# Side-chain choices in a minibinder for UbiK

The target is ubiquinone biosynthesis accessory factor UbiK from Gammaproteobacteria.

Target sequence: MQSSDRLIELVEKLSSLIPEGSQEFKDDVKNNIKVLLEDYLRKLKLVSREEFDIQKEVLLKTRLKIEELEKKLNN

Starting binder sequence: SLKAKTKYYREKNEAASKSLNILTHDEVKDELDKIVDEGGEDDLDKIVKLLEKVSEKRIPEFKALVKLNKKTFKFLDENQ

This is the structural model for those sequences.
């Protein structure tokens, strides 16, 4: 069972426990679920936006150099 | 041949560009925040769909991208 499947089961279980009640109580439960999800996502070792953007920029830069090299080879 | 290797790296570079739809930590957090803040009767379904996109399998895909970029850069540097 993958780690994401465990989180899905947890969210579903916790959400089914939200009883009819005050809006403040319902908001508190949703915020607690949000905090648990955010903590779980941090533990997944997801790629940061900064790391991804660096590699995306390298991909673009190398593409331009490949095109330059192709021009030299075709002349 | 140099022409063949150059074509190989161009094709690999193009394939990697098409696969850049990897969700980052910040994007997942932003989508989660939207779901919670907007609220609605389908919040759980939206969260489940978001979590299905978040997978530890995405790390190998990113590592493959990093490796390709290193190989491509080395190839270009050697053939300036």
């Amino acid at each position: 069972m993958q780690s994401s499947d465990r989180l899905i089961e947890l969210v579903e279980k916790l959400s089914s426990l939200i009883p009819e009640g005050s809006q403040e109580f319902k908001d508190d439960v949703k915020n607690n679920i949000k905090v648990l999800l955010e903590d779980y996502l941090r533990k997944l070792k997801l790629v940061s936006r900064e790391e991804f953007d660096i590699q995306k920029e390298v991909l673009l830069k190398t593409r331009l150099k490949i095109e330059e090299l192709e021009k030299k080879l075709n002349n | 041949s140099l022409k063949a290797k150059t074509k190989y790296y161009r094709e690999k570079n193009e394939a990697a560009s098409k696969s850049l739809n990897i969700l980052t930590h910040d994007e997942v957090k932003d989508e989660l925040d939207k779901i919670v803040d907007e609220g609605g009767e389908d919040d759980l379904d939206k969260i489940v769909k978001l979590l299905e996109k978040v997978s530890e399998k995405r790390i190998p895909e990113f590592k493959a991208l990093v490796k390709l970029n290193k190989k491509t850069f080395k190839f270009l540097d050697e053939n300036q």

All structures and binding effects described here are computed, not measured.

## Binder helices 1 and 3

What does N13F, in the binder's first helix, do to the starting design?

Predicted binding is weaker. Asn13 lies against the target's Leu59, Arg63 and Ile66, hydrogen bonding to Thr62 and the backbone of Leu59. The variant cannot be placed reliably on the target, so its contacts are unknown. A phenyl ring cannot form those hydrogen bonds, however, and may be too bulky here. The starting design remains the parent sequence.

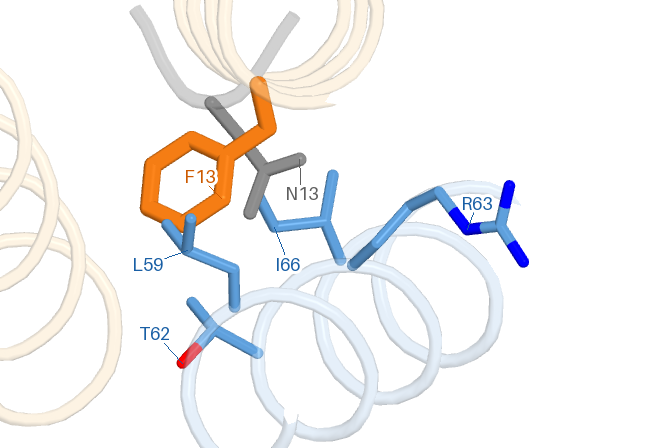
N13F is shown with target Leu59, Thr62, Arg63 and Ile66, with the old side chain in gray, the new in orange and target residues in blue. Only one of the repeated predictions is pictured each time, with dashes for its possible hydrogen bonds; the text counts only contacts that most of the models share.

How does the binder respond to L44H in helix 3?

The predicted effect is neutral, and Leu44 stays. The leucine touches the target's Ser15, whereas histidine meets Glu12, and binder Val28 gains a contact with target Leu46. Exchanging one polar neighbor for another on the same target helix seems to matter little.

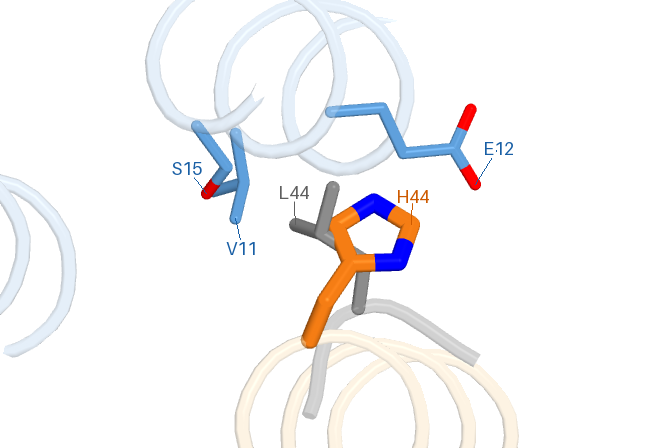
L44H appears beside target Val11, Glu12 and Ser15.

Farther along helix 3, F73E replaces an aromatic ring with an acid. What follows?

The modelled interface improves, and F73E enters the parent sequence. Phe73 rests against the target's Thr62, while Glu73 contacts Val58. That exchange alone does not explain the gain. Glutamate may better suit a partly exposed site near the target's positively charged Lys65, although no salt bridge is modelled.

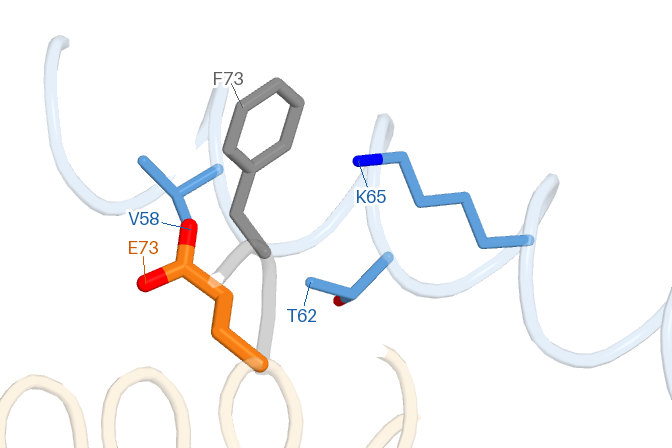
F73E is drawn with target Val58, Thr62 and Lys65.

What happens when N13E puts an acid in the binder's first helix?

The mutation is computed to be unfavorable and is dropped. Glu13 still hydrogen bonds to the target's Thr62, and it bonds to the backbone of Arg63 and touches Ile66. But the hydrogen bond to the Leu59 backbone disappears, as does the contact between binder Ala16 and target Leu59. Asparagine can donate a hydrogen bond to a backbone carbonyl and a carboxylate cannot, which plausibly accounts for the loss.

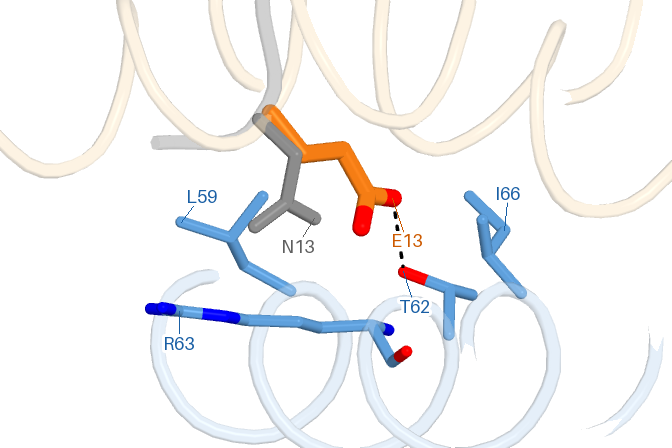
N13E is shown among target Leu59, Thr62, Arg63 and Ile66.

Tyrosine combines a ring with a hydroxyl group. How does N13Y fare?

Predicted binding is far weaker, so Asn13 stays. In the parent sequence it hydrogen bonds to the target's Thr62, Arg63 and the backbone of Leu59; the variant yields no trustworthy arrangement to compare. Taken with phenylalanine and glutamate, this suggests that the site needs a compact, neutral hydrogen-bond donor. Tyrosine's hydroxyl probably sits too far from the main chain to substitute.

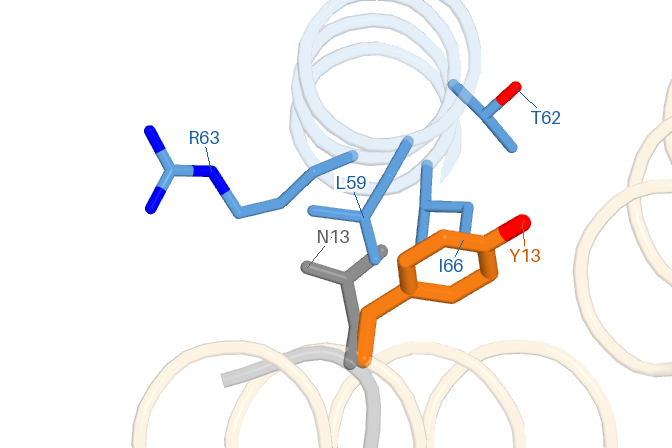
N13Y appears with target Leu59, Thr62, Arg63 and Ile66.

## Binder helix 2 and the start of helix 3

What is the effect of D43A, which trims an acid to a methyl group early in helix 3?

The predicted effect is strongly positive, and D43A joins F73E in the parent sequence. Asp43 forms a salt bridge with target Lys30 in the starting design, but has no consistent partner in the model carrying F73E. Ala43 sits against the target's Phe25. Contacts also appear between binder Thr24 and target Val47, binder Leu32 and target Leu41, and binder Asp33 and target Lys34. A carboxylate is costly to strip of water, so a small nonpolar group probably lets the aromatic ring approach and the neighboring surfaces settle together.

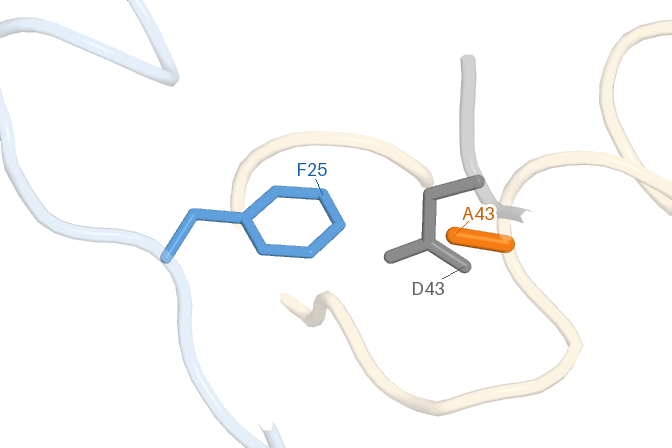
D43A is shown with target Phe25, with the old binder superimposed on the new pose.

Does shortening an acid in helix 2, through E27D, make a difference?

Predicted binding is essentially unchanged, and Glu27 is retained. Either acid forms a salt bridge with the target's Arg49. In the variant, binder Asp26 also touches that arginine and hydrogen bonds to its backbone, while binder Asp30 pairs with its charge. These additions bring no clear benefit, perhaps because water competes well for such polar groups.

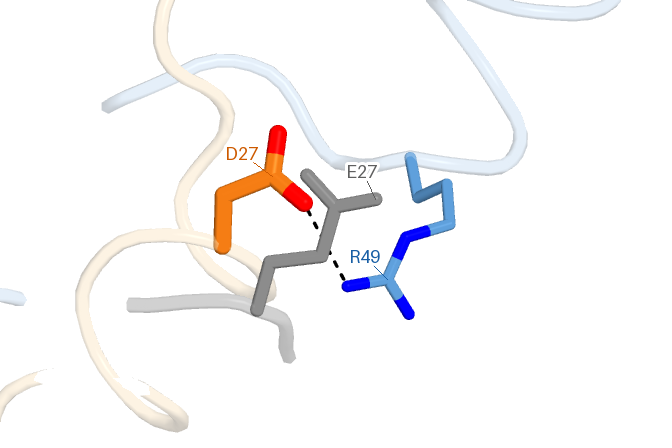
E27D is drawn next to target Arg49.

What comes of removing a charge late in helix 2 with E38Q?

The mutation is computed to be neutral and is not carried forward. Glutamate and glutamine both merely graze the target's Glu24. Any repulsion between the acids is presumably too faint for its removal to count.

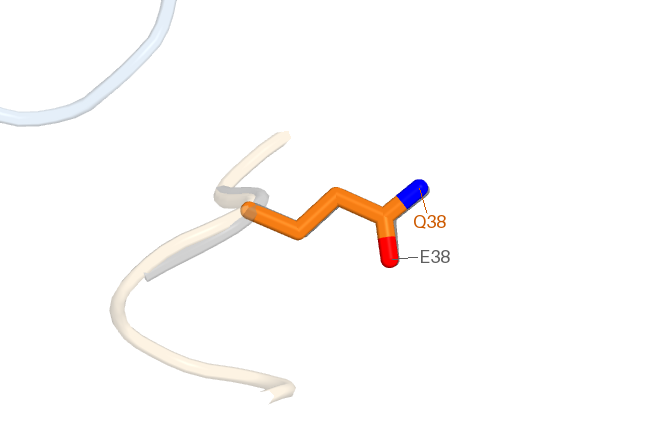
E38Q is shown with no target residue near enough to draw.

## Binder helix 1 and the target's C-terminal stretch

R10V exchanges a long cation for a short, branched hydrocarbon. How does the design respond?

The modelled interface holds about level, and Arg10 stays. Arginine forms salt bridges with the target's Glu67 and Glu70 and touches Ile66, but also lies near the like-charged Arg63. Valine contacts Ile66, Glu67 and Glu70 without any charge pairing.

The surroundings shift too. Binder Thr6 and Tyr9 reach target Ile66, and binder Ser17 hydrogen bonds to target Arg63, while the losses include the bond from binder Asn13 to the target's Leu59 backbone. These gains and losses may roughly cancel.

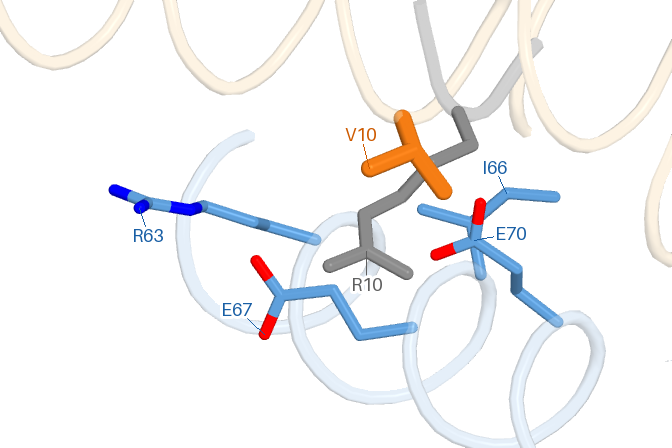
R10V appears with target Arg63, Ile66, Glu67 and Glu70.

One helical turn earlier, what does the more hydrophobic T6I do?

It is expected neither to help nor to hurt, so the parent sequence keeps Thr6. Both side chains lie against the target's Leu69, Glu70 and Leu73. Isoleucine finds no new partner, suggesting that threonine already covers this patch adequately.

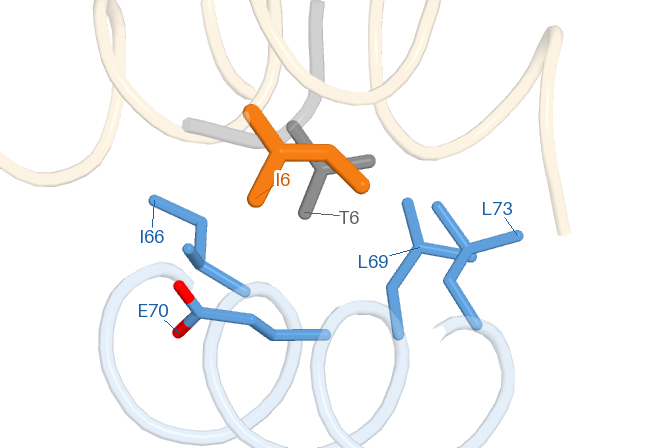
T6I is drawn with target Ile66, Leu69, Glu70 and Leu73.

## The face formed by binder helices 2 and 3

How does R58F, which puts an aromatic ring midway along helix 3, compare with the parent sequence?

Predicted binding is stronger, and R58F is carried forward with F73E and D43A. Arg58 has no lasting contact with the target, and Phe58 only brushes the target's Leu46. Meanwhile, binder Leu32 loses target Leu41, and binder Leu44 loses target Ser15. The contacts do not account for the improvement. A nonpolar side chain may simply be a better neighbor for this hydrophobic patch than an unpaired charge.

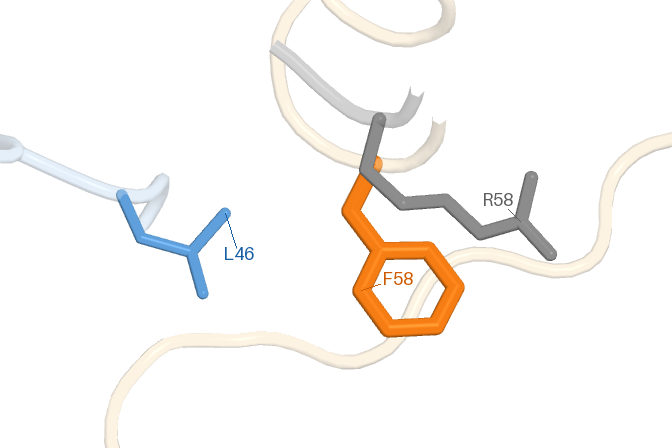
R58F is shown near target Leu46.

What happens with H25K, at the beginning of helix 2?

The predicted effect is negligible, and His25 remains. Lysine preserves the main-chain hydrogen bond with the target's Val47 and the contact with Leu46, but gives up Leu41, which binder Leu32 now touches. Binder Glu41 and Ile59 gain target Ser22 and Lys45, respectively, while binder Gly40 loses its backbone bond to target Gln23. The link to Val47 uses no side-chain atoms, which may explain the tolerance.

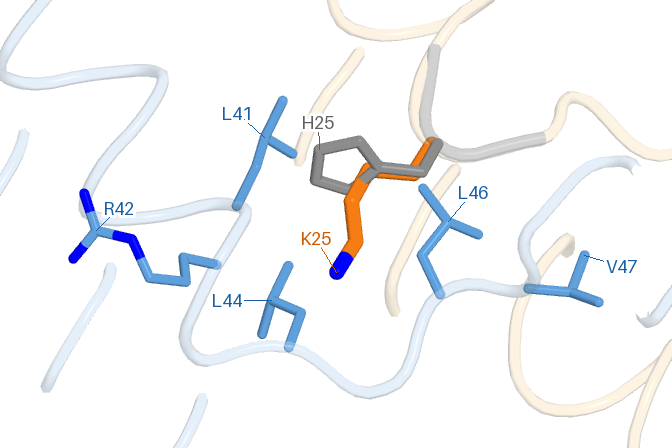
H25K appears with target Leu41, Arg42, Leu44, Leu46 and Val47.

D33Y places a large ring in the middle of helix 2. What is the result?

Predicted binding stays about the same, and the mutation is set aside. Asp33 contacts the target's Lys34. Tyrosine does likewise and extends to Glu38, forming a hydrogen bond. That bond may only repay the cost of displacing water and removing a negative charge near the lysine.

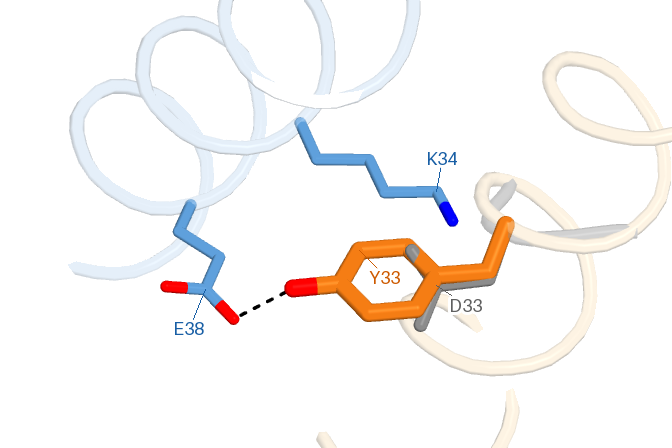
D33Y is drawn beside target Lys34 and Glu38.

Does lengthening an acid one turn farther on, with D37E, change anything?

The modelled interface is no better or worse, so Asp37 is kept. Aspartate forms a salt bridge with the target's Lys34, and its backbone hydrogen bonds to Lys30. Glutamate makes salt bridges with both lysines and leans on Lys34, but lacks the backbone bond. This looks like an even trade.

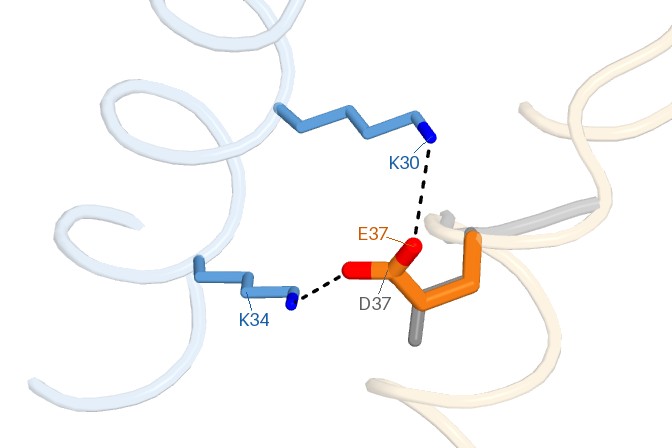
D37E is shown with target Lys30 and Lys34.

Back in helix 3, how does the acid-to-hydrocarbon mutation E52I fare?

It is computed to make little difference, and Glu52 stays. Glutamate rests against the target's Leu7, which the shorter isoleucine scarcely reaches. Binder Leu44 regains target Ser15, while binder Ile59 loses target Leu44. Matching a hydrophobic partner probably offers little unless the side chains fit closely.

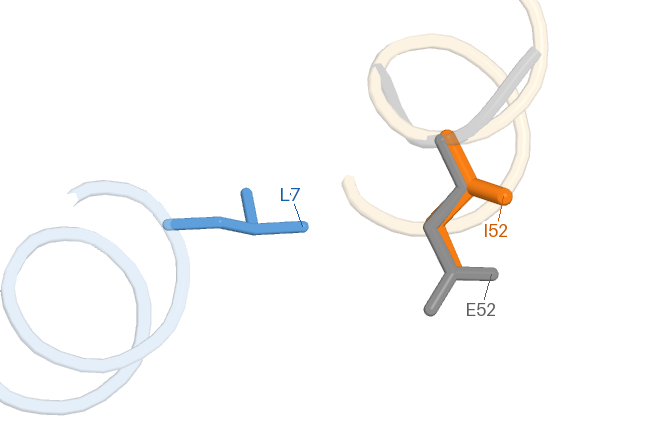
E52I appears next to target Leu7.

What does E56D do by shortening another acid in helix 3?

Predicted binding is about level, and the parent sequence keeps Glu56. Although this residue touches the target's Leu44 in the starting design, neither acid holds a consistent target contact in this comparison. Side-chain length therefore seems to have little to act on.

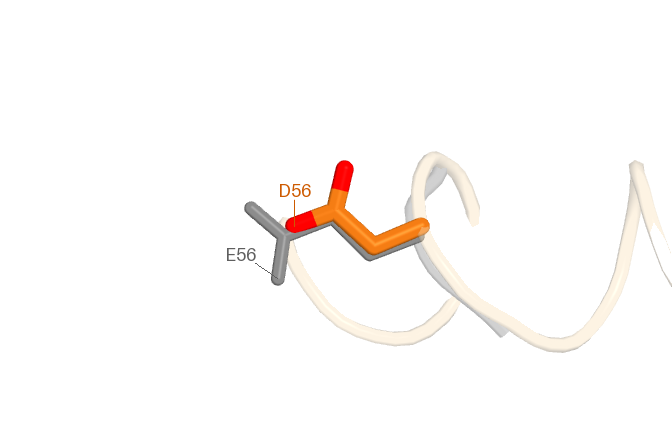
E56D is shown without target residues, since none lies close enough.

## The interface as a whole

The best design carries F73E, D43A and R58F. Its predicted binding is far stronger than that of the starting design, and its interface is modelled with confidence.

Final binder sequence: SLKAKTKYYREKNEAASKSLNILTHDEVKDELDKIVDEGGEDALDKIVKLLEKVSEKFIPEFKALVKLNKKTEKFLDENQ

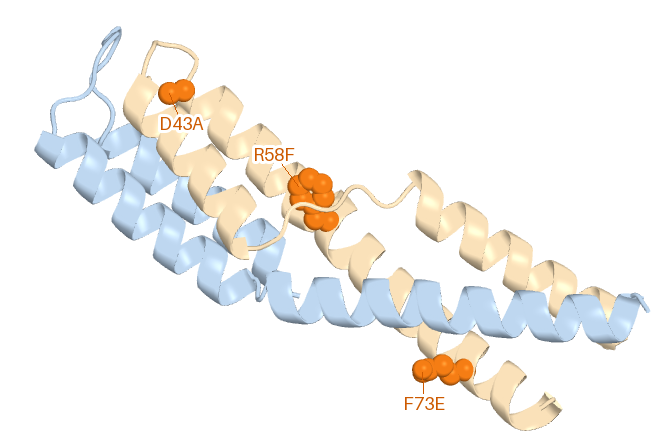
The final complex shows the target in pale blue and the binder in pale orange, with side chains that differ from the start as orange spheres.

The predictions favor a binder that covers UbiK's nonpolar helical surfaces. Binder Leu20, Ile22, Thr24 and Phe62 gather around target Phe52; binder Val28, Val54 and Ile59 meet target Leu46; and binder Leu32 and Ile47 meet target Leu37. Binder Thr72 and Leu76 cover target Thr62 and Ile66, while binder Asn69 hydrogen bonds to target Gln55. No variant changes these positions, so their importance is inferred from contacts alone.

Among the binder positions that are varied, the predictions favor a compact amide at 13, a small nonpolar residue at 43 facing target Phe25, phenylalanine over arginine at 58, and glutamate over phenylalanine at 73. They argue against aromatic rings or glutamate at 13, and against aspartate at 43. Positions 6, 10, 25, 27, 33, 37, 38, 44, 52 and 56 tolerate the substitution tried at each, and extra polar links to the target's Lys30, Glu38 or Arg49 bring no clear predicted gain.